Minibinder variants against progestin and adipoQ receptor family member 4

The target is progestin and adipoQ receptor family member 4: MTCPLRSSRVMGNCLPPPGLALLGFLVLLPMTMPWGQLGKDRWLGGTHCVACLAPPAGSVLYHLFMCHQGGSPVYTRLLALDMCGVCLVNTLGALPIIHCTLACRPWLRPAALVGYTVLSGVAGWRALTAPSTSARLRAFGWQAAARLLVFGARGVGLGSGAPGSLPCYLRMDALALLGGLVNVARLPERWGPGRFDYWGNSHQIMHLLSVGSILQLHAGVVPDLLWAAHHACPPD

The starting binder is: VLFLKLFILLFIEFFDPDGPFMQRIIKAKEKNLNENDDLSDDEKEERKKEIEKMKKQFKFVHNLLKKIYDKLFN

Predicted starting complex, target first:
Amino acid sequence: MTCPLRSSRVMGNCLPPPGLALLGFLVLLPMTMPWGQLGKDRWLGGTHCVACLAPPAGSVLYHLFMCHQGGSPVYTRLLALDMCGVCLVNTLGALPIIHCTLACRPWLRPAALVGYTVLSGVAGWRALTAPSTSARLRAFGWQAAARLLVFGARGVGLGSGAPGSLPCYLRMDALALLGGLVNVARLPERWGPGRFDYWGNSHQIMHLLSVGSILQLHAGVVPDLLWAAHHACPPD
Amino acid sequence: VLFLKLFILLFIEFFDPDGPFMQRIIKAKEKNLNENDDLSDDEKEERKKEIEKMKKQFKFVHNLLKKIYDKLFN
């Protein structure tokens, strides 16, 4: 069986977008992260960097090796690797947001960080074992609901953080949702089967939207982390 | 081809030093510098130089991406 990605035209369309995304973040993150100004929050900077790099890295590995001749088990493991990148960004990407939103609530912040991490682990396991795309989306739905609670707290004034980061986070989740819906609906493939086999399929559109989503996350988190480094909480 | 074009255009926009993405990061770093009263004059000048270096790096990458886009698609 020949690999469907052997032709240079197909390889040129399927591989460069995830590779370009990975390279772009590898350039962007060192240029923009305020490592020296984070103080004891450096672990959140590292967490954010892993979250930004995980989806493009998983996607690069998946697309590089999808023509492997090892059969269905190799393909299943490579697809799971791509899904692990999605799980990592959903888990680790929100931790700085939760930290900054609950910066002045010393009991709730650790509980929310632990609770979100546990919820995300359960959601990731259910997504990796899901029998259908709809079951996979439902598994991520609870995780998204928890994020919306955090965004809601910030929007009504119960939370804290840098001004203007909330719209970035809302755009982040909107783009991610749109990517998931396009993938479930398989829109370009349904409109023109064969025409979109290698450059217009819903999986490629999902990657474009997820890169935009991660860029919005970065635009929100950097100001939030800088805000948290110097913020003083009101006394009780 | 189309998705490669769109990915390059996305990063051209996001590395634009005058665009909303990079300006948000630049303004956050400038606000942090201006609000930190514990810094000496030498420390403030060093951080100002770091911000200007970052702006130059953004412009360099932005121009490089525009050159790559023009060579590949024009």
């Amino acid at each position: 069986m020949t690999c469907p990605l052997r032709s240079s035209r197909v390889m040129g369309n399927c591989l460069p977008p995830p590779g370009l995304a990975l390279l772009g973040f590898l350039v962007l993150l060192p240029m923009t992260m305020p490592w020296g100004q984070l103080g004891k929050d450096r672990w959140l900077g590292g967490t954010h960097c892993v979250a930004c790099l995980a989806p493009p890295a998983g996607s690069v590995l998946y697309h590089l090796f999808m023509c492997h001749q090892g059969g269905s088990p190799v393909y299943t493991r490579l697809l799971a690797l791509d899904m692990c990148g999605v799980c990592l960004v959903n888990t680790l990407g929100a931790l700085p947001i939760i930290h900054c939103t609950l910066a002045c609530r010393p009991w709730l912040r650790p509980a929310a960080l632990v609770g979100y991490t546990v919820l995300s682990g359960v959601a990731g396991w259910r997504a990796l074992t899901a029998p259908s795309t709809s079951a996979r989306l439902r598994a991520f739905g609870w995780q998204a609901a928890a994020r919306l609670l955090v965004f809601g707290a910030r929007g009504v004034g119960l939370g804290s953080g840098a001004p203007g980061s909330l719209p970035c986070y809302l755009r982040m989740d909107a783009l991610a949702l749109l990517g998931g819906l396009v993938n479930v609906a398989r829109l370009p493939e349904r409109w023109g089967p064969g025409r979109f086999d290698y450059w217009g399929n819903s999986h490629q559109i999902m990657h474009l939207l997820s890169v935009g989503s991660i860029l919005q996350l970065h635009a929100g988190v950097v100001p939030d982390l800088l805000w948290a480094a110097h913020h003083a909480c009101p006394p009780d | 081809v189309l998705f490669l074009k769109l990915f390059i255009l996305l990063f051209i926009e996001f590395f634009d030093p005058d665009g909303p993405f990079m300006q948000r990061i630049i303004k956050a770093k400038e606000k942090n510098l201006n609000e930190n009263d514990d810094l000496s004059d030498d420390e403030k000048e060093e951080r100002k130089k770091e911000i200007e270096k970052m702006k130059k790096q953004f412009k360099f990458v932005h121009n490089l991406l525009k050159k790559i886009y023009d060579k590949l698609f024009n």

Every structure and every effect on binding described here comes from computation rather than experiment.

(1) Q: In binder helix 1, F3 rests against target Q204 and I205, and F7 against target P17, A21, H207, L208 and V211. What does F3E+F7L do? A: It outperforms the start in silico and becomes the reference, the design on which further mutations are made. E3 meets target P17 and Q204, while L7 keeps most of the old contacts, trading target H207 for L20. Glutamate may suit the polar Q204, and leucine the hydrophobic patch, but neither mutation is isolated.

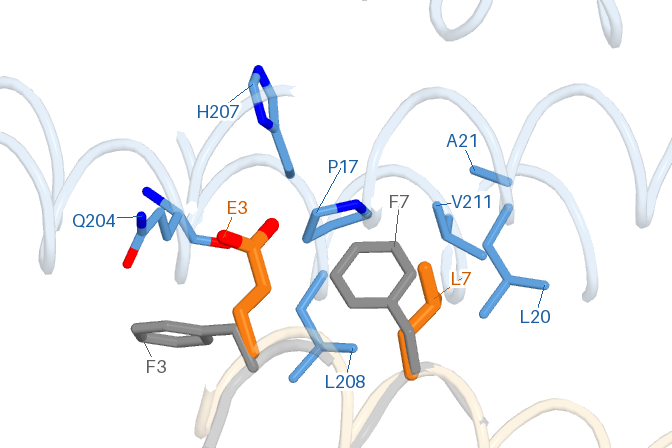
F3E+F7L near target P17, L20, Q204, L208 and V211, with old side chains gray, new ones orange and target residues blue. Throughout, dashed lines are the polar contacts of just the one model drawn; the text counts only contacts that most of the models share.

(2) Q: R24, in binder helix 2, hydrogen-bonds to target S165 and the backbones of P163 and A219, and touches G164, C168 and P223. How does R24N fare? A: It underperforms the reference in silico. N24 retains only the target G164 contact and A219 bond, and nearby binder I25 shifts from target T32 to A219. Asparagine probably covers too little of this surface.

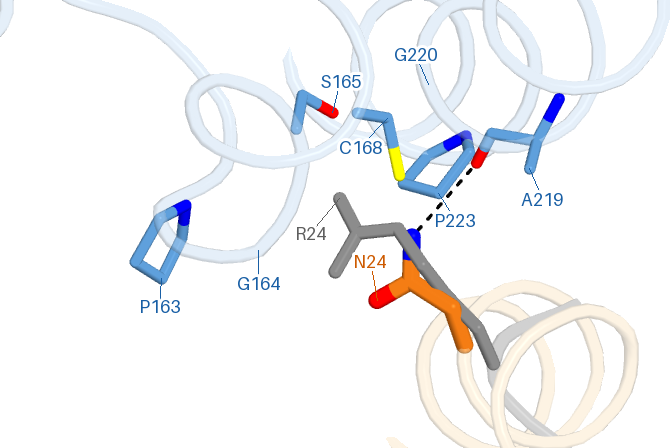
R24N beside target P163, G164, S165, A219 and P223.

(3) Q: Binder I25, also in helix 2, lies against target T32. What happens with I25R? A: The candidate underperforms by a wide margin in silico. It cannot be placed reliably on the target, so its contacts are unknown. A long, charged side chain may be hard to accommodate where a compact hydrophobic one sits.

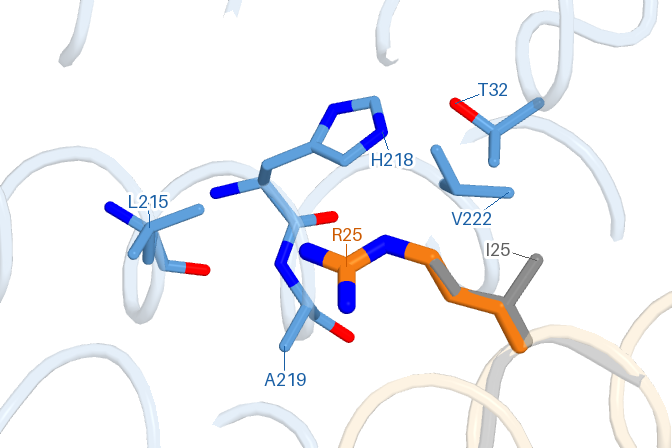
I25R laid onto the reference's pose, with target T32, L215, H218, A219 and V222.

(4) Q: What about R24S, at the binder arginine that bonds to target P163, S165 and A219? A: In silico it underperforms, and R24 stays. Serine only grazes target A219 and P223 and makes none of the hydrogen bonds. As with asparagine, a small side chain seems to leave this site underfilled.

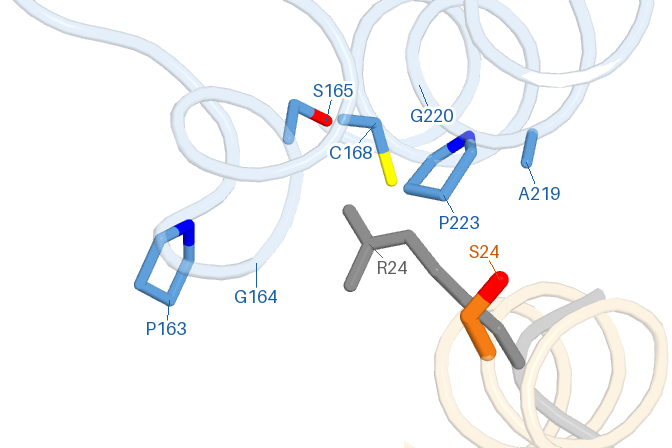
R24S with target P163, S165, C168, A219 and P223.

(5) Q: Binder N32 in helix 2 touches target L226, and binder F58 in helix 3 touches target M31 and T32. How does N32Y+F58A compare? A: It outperforms the reference in silico, and both mutations carry forward. Y32 spreads across target L226, W227 and H230, while A58 just brushes M31. Binder I25 also gains target V222, and binder R47 a hydrogen bond to target Q37. The broad tyrosine ring may help, as may reduced bulk at 58, but their effects cannot be separated.

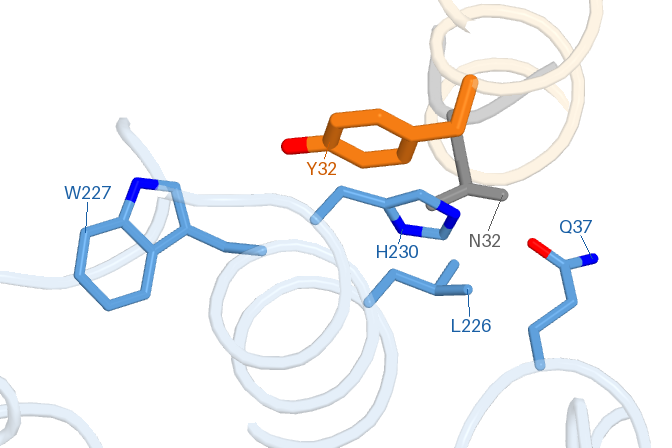
N32Y among target Q37, L226, W227 and H230.

(6) Q: I8, in binder helix 1, leans on target L20. Does I8L make a difference? A: The candidate is about level with the reference in silico, so I8 remains. Leucine meets the same target residue, suggesting that this hydrophobic contact is insensitive to side-chain branching.

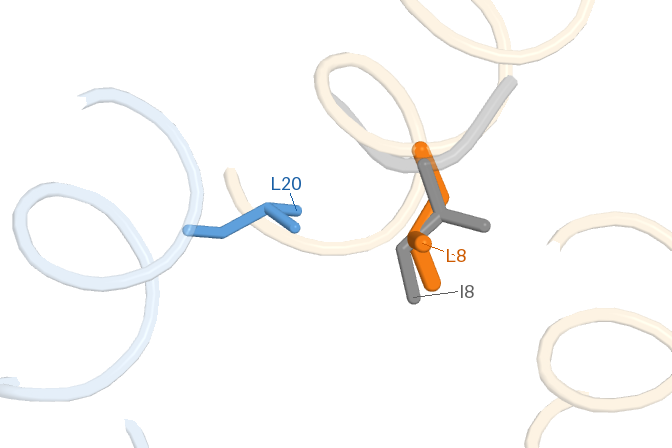
I8L next to target L20.

(7) Q: Binder N36 sits in a loop, in faint contact with target H230. What follows from N36S? A: Predicted binding hardly changes, and the mutation is not kept. S36 has no lasting target contact, while binder L4 picks up target P17. The loop contact probably contributes little.

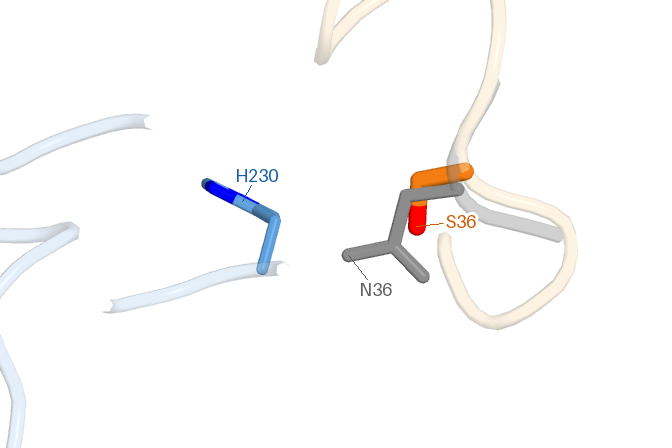
N36S near target H230.

(8) Q: In binder helix 1, L2 grazes target W199 and I8 rests on target L20. What is the effect of L2A+I8R? A: The pair underperforms in silico and is dropped. Neither new residue holds a target contact. Binder E3, L4 and L7 lose target Q204, P16 and V211, respectively, although binder F11 gains target L20. A charge beside a hydrophobic patch could unsettle the helix, but L2A may share the cost.

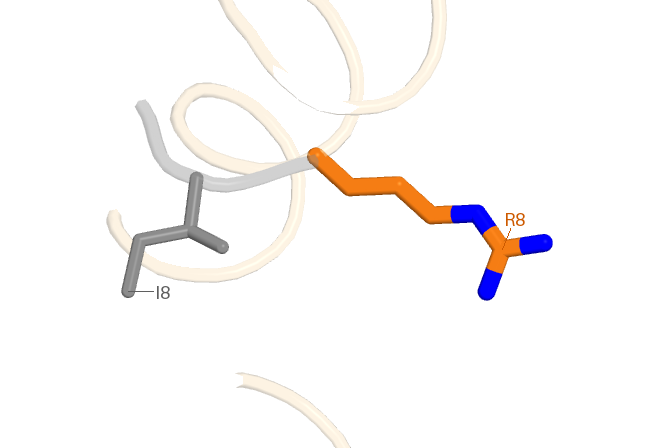
I8R, with the old binder laid onto the new pose and no target residue near enough to draw.

(9) Q: Binder L2 and A58 make only glancing contact with target W199 and M31, respectively. Where does L2F+A58G stand? A: It underperforms in silico, leaving the reference unchanged. F2 finds no steady partner, and G58 still brushes target M31. The contacts do not explain the result, though glycine's flexibility might weaken binder helix 3.

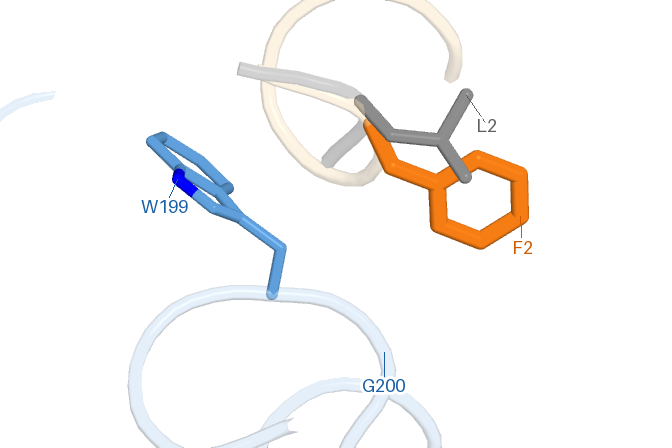
L2F beside target W199 and G200.

(10) Q: R47, in binder helix 3, both touches and hydrogen-bonds to target Q37. What does R47F bring? A: This candidate outperforms in silico and becomes the reference. F47 lies against target Q37 without the bond. Binder Y32 trades target W227 for Q37, binder R24 and K29 add packing against target A219 and L226, respectively, and binder I25 loses target V222. The ring and the rearranged packing appear to outweigh one hydrogen bond.

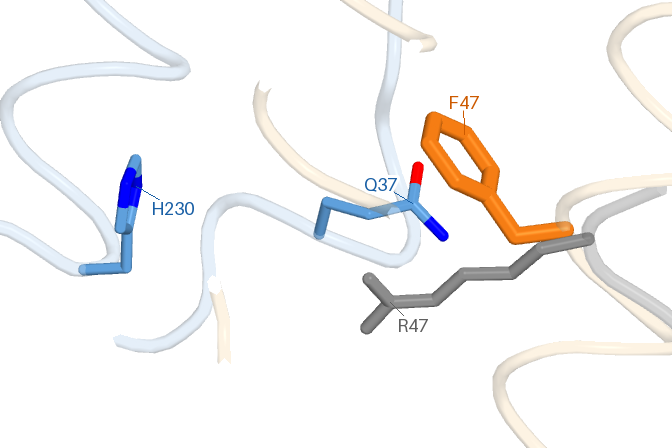
R47F with target Q37 and H230.

(11) Q: Binder F14 in helix 1 contacts target L215, while binder R24 bonds to target P163, S165 and A219 and touches G164, C168 and P223. How does F14V+R24H perform? A: It outperforms the reference in silico, and both mutations are kept. V14 touches target L28 and L215. H24 keeps the bond to the target A219 backbone and packs against A219 and P223. Binder I25 regains target V222, while binder K29 loses target L226. Histidine's ring may preserve packing that asparagine and serine cannot, though the gain could also come from V14.

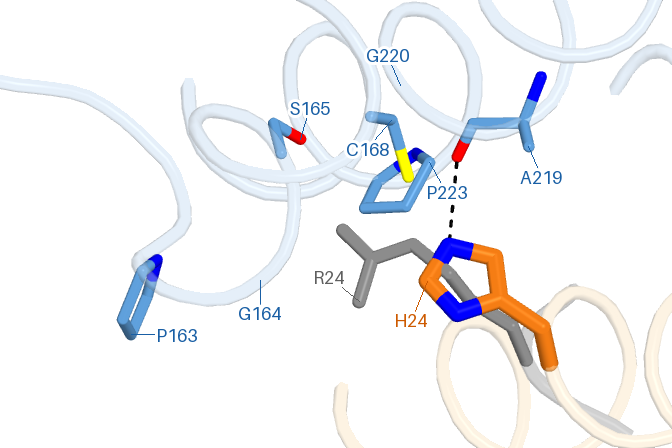
R24H near target P163, G164, S165, A219 and P223.

(12) Q: Binder I8 touches target L20, and K29 in binder helix 2 hydrogen-bonds to the target T32 backbone. What comes of I8L+K29H? A: The result is roughly a tie in silico, and neither mutation is adopted. L8 and H29 preserve those interactions, H29 adds target L226, and binder Y32 adds target A229. Extra contacts need not strengthen predicted binding.

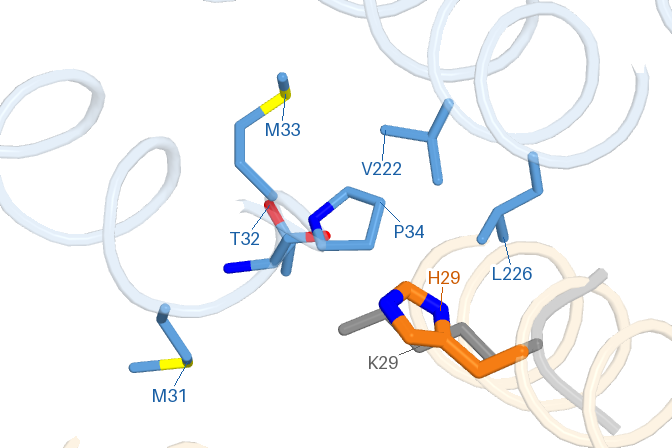
K29H among target M31, T32, P34, V222 and L226.

(13) Q: L4, in binder helix 1, nestles against target P16, P17 and L20. How does L4I compare? A: It performs much like the reference in silico, so L4 stays. I4 holds only target P17, which suggests some latitude in how a hydrophobic residue fills this spot.

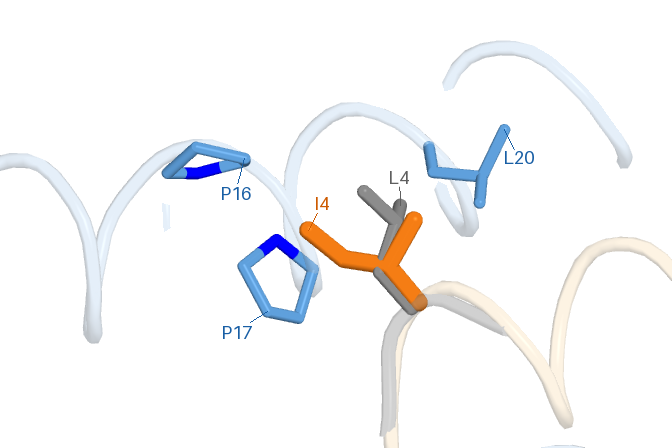
L4I with target P16, P17 and L20.

(14) Q: V1, at the binder's N-terminal tip, lightly touches target N13. What happens with V1M? A: The candidate outperforms in silico and takes over as the reference. M1 lies against Y198 in a target loop. The longer, flexible methionine probably reaches an aromatic surface that valine cannot.

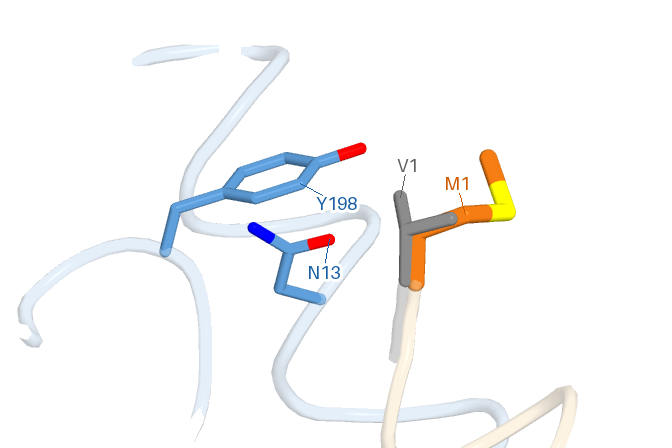
V1M near target N13 and Y198.

(15) Q: In binder helix 2, F21 contacts target L28, L215 and H218, and I25 contacts target T32 and V222. What does F21A+I25V do? A: It about matches the reference in silico and is not carried forward. A21 has no stable target contact, and V25 keeps only target T32. The contacts do not explain why so much packing can go without a predicted cost.

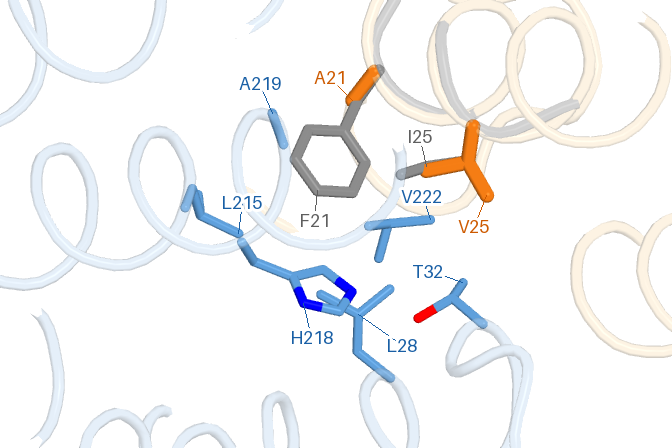
F21A+I25V with target L28, T32, L215, H218 and V222.

(16) Q: Binder I8 sits on target L20, and E50 in binder helix 3 skims target Q37. How does I8F+E50D fare? A: Little changes in silico, and the reference stands. F8 still meets target L20, while the shorter D50 has no steady partner. Position 8 seems to accept varied hydrophobic shapes, and the contact at 50 looks dispensable.

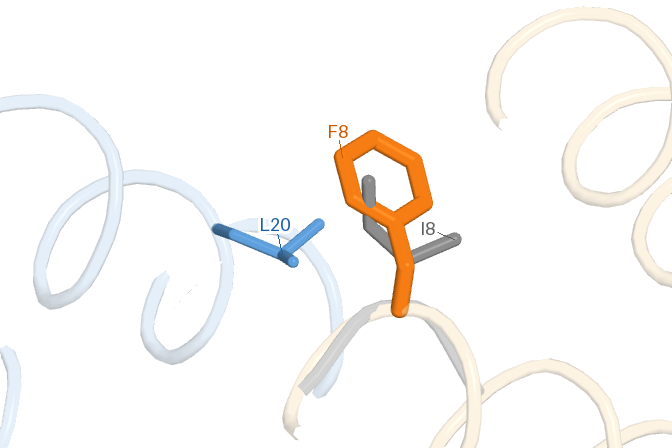
I8F beside target L20.

(17) Q: Binder L2 brushes target W199, and binder I25 touches target T32 and V222. What is the effect of L2W+I25V? A: The candidate draws about even in silico and is set aside. W2 settles against target W199 and L208, while V25 gives up target V222. A gain and a loss might cancel, or both mutations may matter little.

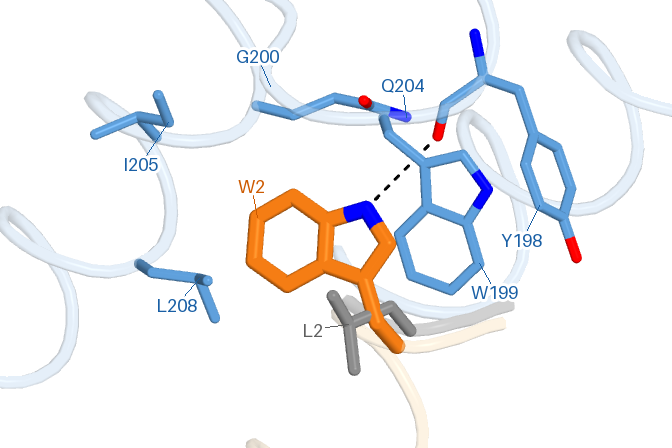
L2W among target Y198, W199, Q204, I205 and L208.

(18) Q: Binder L4 contacts target P16, P17 and L20, while binder A58 grazes target M31. Where does L4I+A58W land? A: It underperforms the reference in silico. I4 keeps target P16 and P17, and W58 reaches target L28, M31 and T32. However, binder F11, F15 and M22 lose target V211, M31 and T32, respectively. Since L4I alone changes little in candidate 13, crowding by tryptophan is the likelier cause.

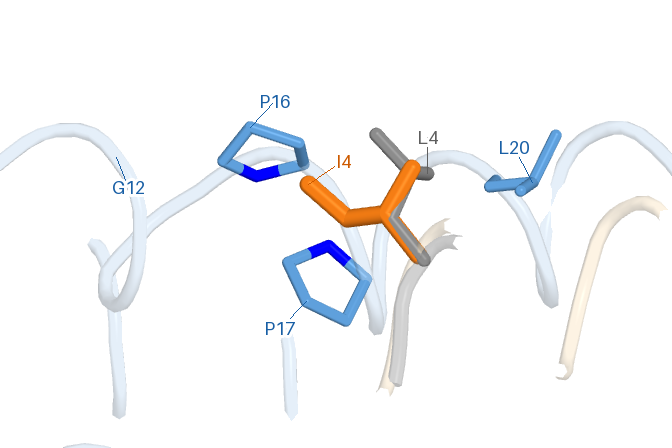
L4I near target G12, P16, P17 and L20.

The best design overall is candidate 14, which carries V1M+F3E+F7L+F14V+R24H+N32Y+R47F+F58A. It far outperforms the start in silico, and its interface is predicted with confidence.

Its sequence is: MLELKLLILLFIEVFDPDGPFMQHIIKAKEKYLNENDDLSDDEKEEFKKEIEKMKKQAKFVHNLLKKIYDKLFN

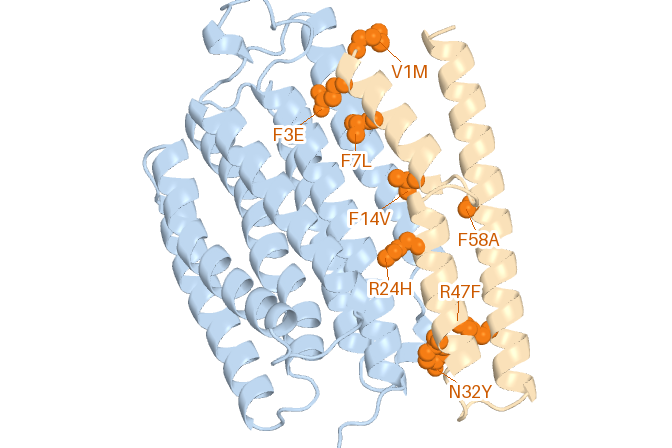
The whole final complex, with the target pale blue, the binder pale orange and side chains that differ from the start as orange spheres.

The predictions favor a largely hydrophobic face on binder helix 1. Its L4, L6, L7, I8, L10, F11, V14 and F15 cover the target's helical surfaces from P16 to M31 and from L208 to L215. Binder E3 adds a hydrogen bond to target H207 in the final model, and a methionine at binder position 1 reaches target Y198. Binder position 8 accepts isoleucine, leucine or phenylalanine, and position 4 leucine or isoleucine.

In binder helix 2, the models favor a residue at 24 that both bonds to the target A219 backbone and packs against P223, as histidine and arginine do. They also favor a compact hydrophobic residue at 25 against target T32, while the tyrosine at 32 covers target Q37, L226 and H230. In binder helix 3, phenylalanine at 47 suits target Q37, and alanine serves at 58. Only V1M and R47F show their predicted benefit alone; the other retained mutations are supported as pairs.

The predictions argue most strongly against arginine at binder position 25, and also against asparagine or serine at 24. Arginine at 8 and glycine or tryptophan at 58 look unfavorable too, with less certainty, because each appears only alongside another mutation.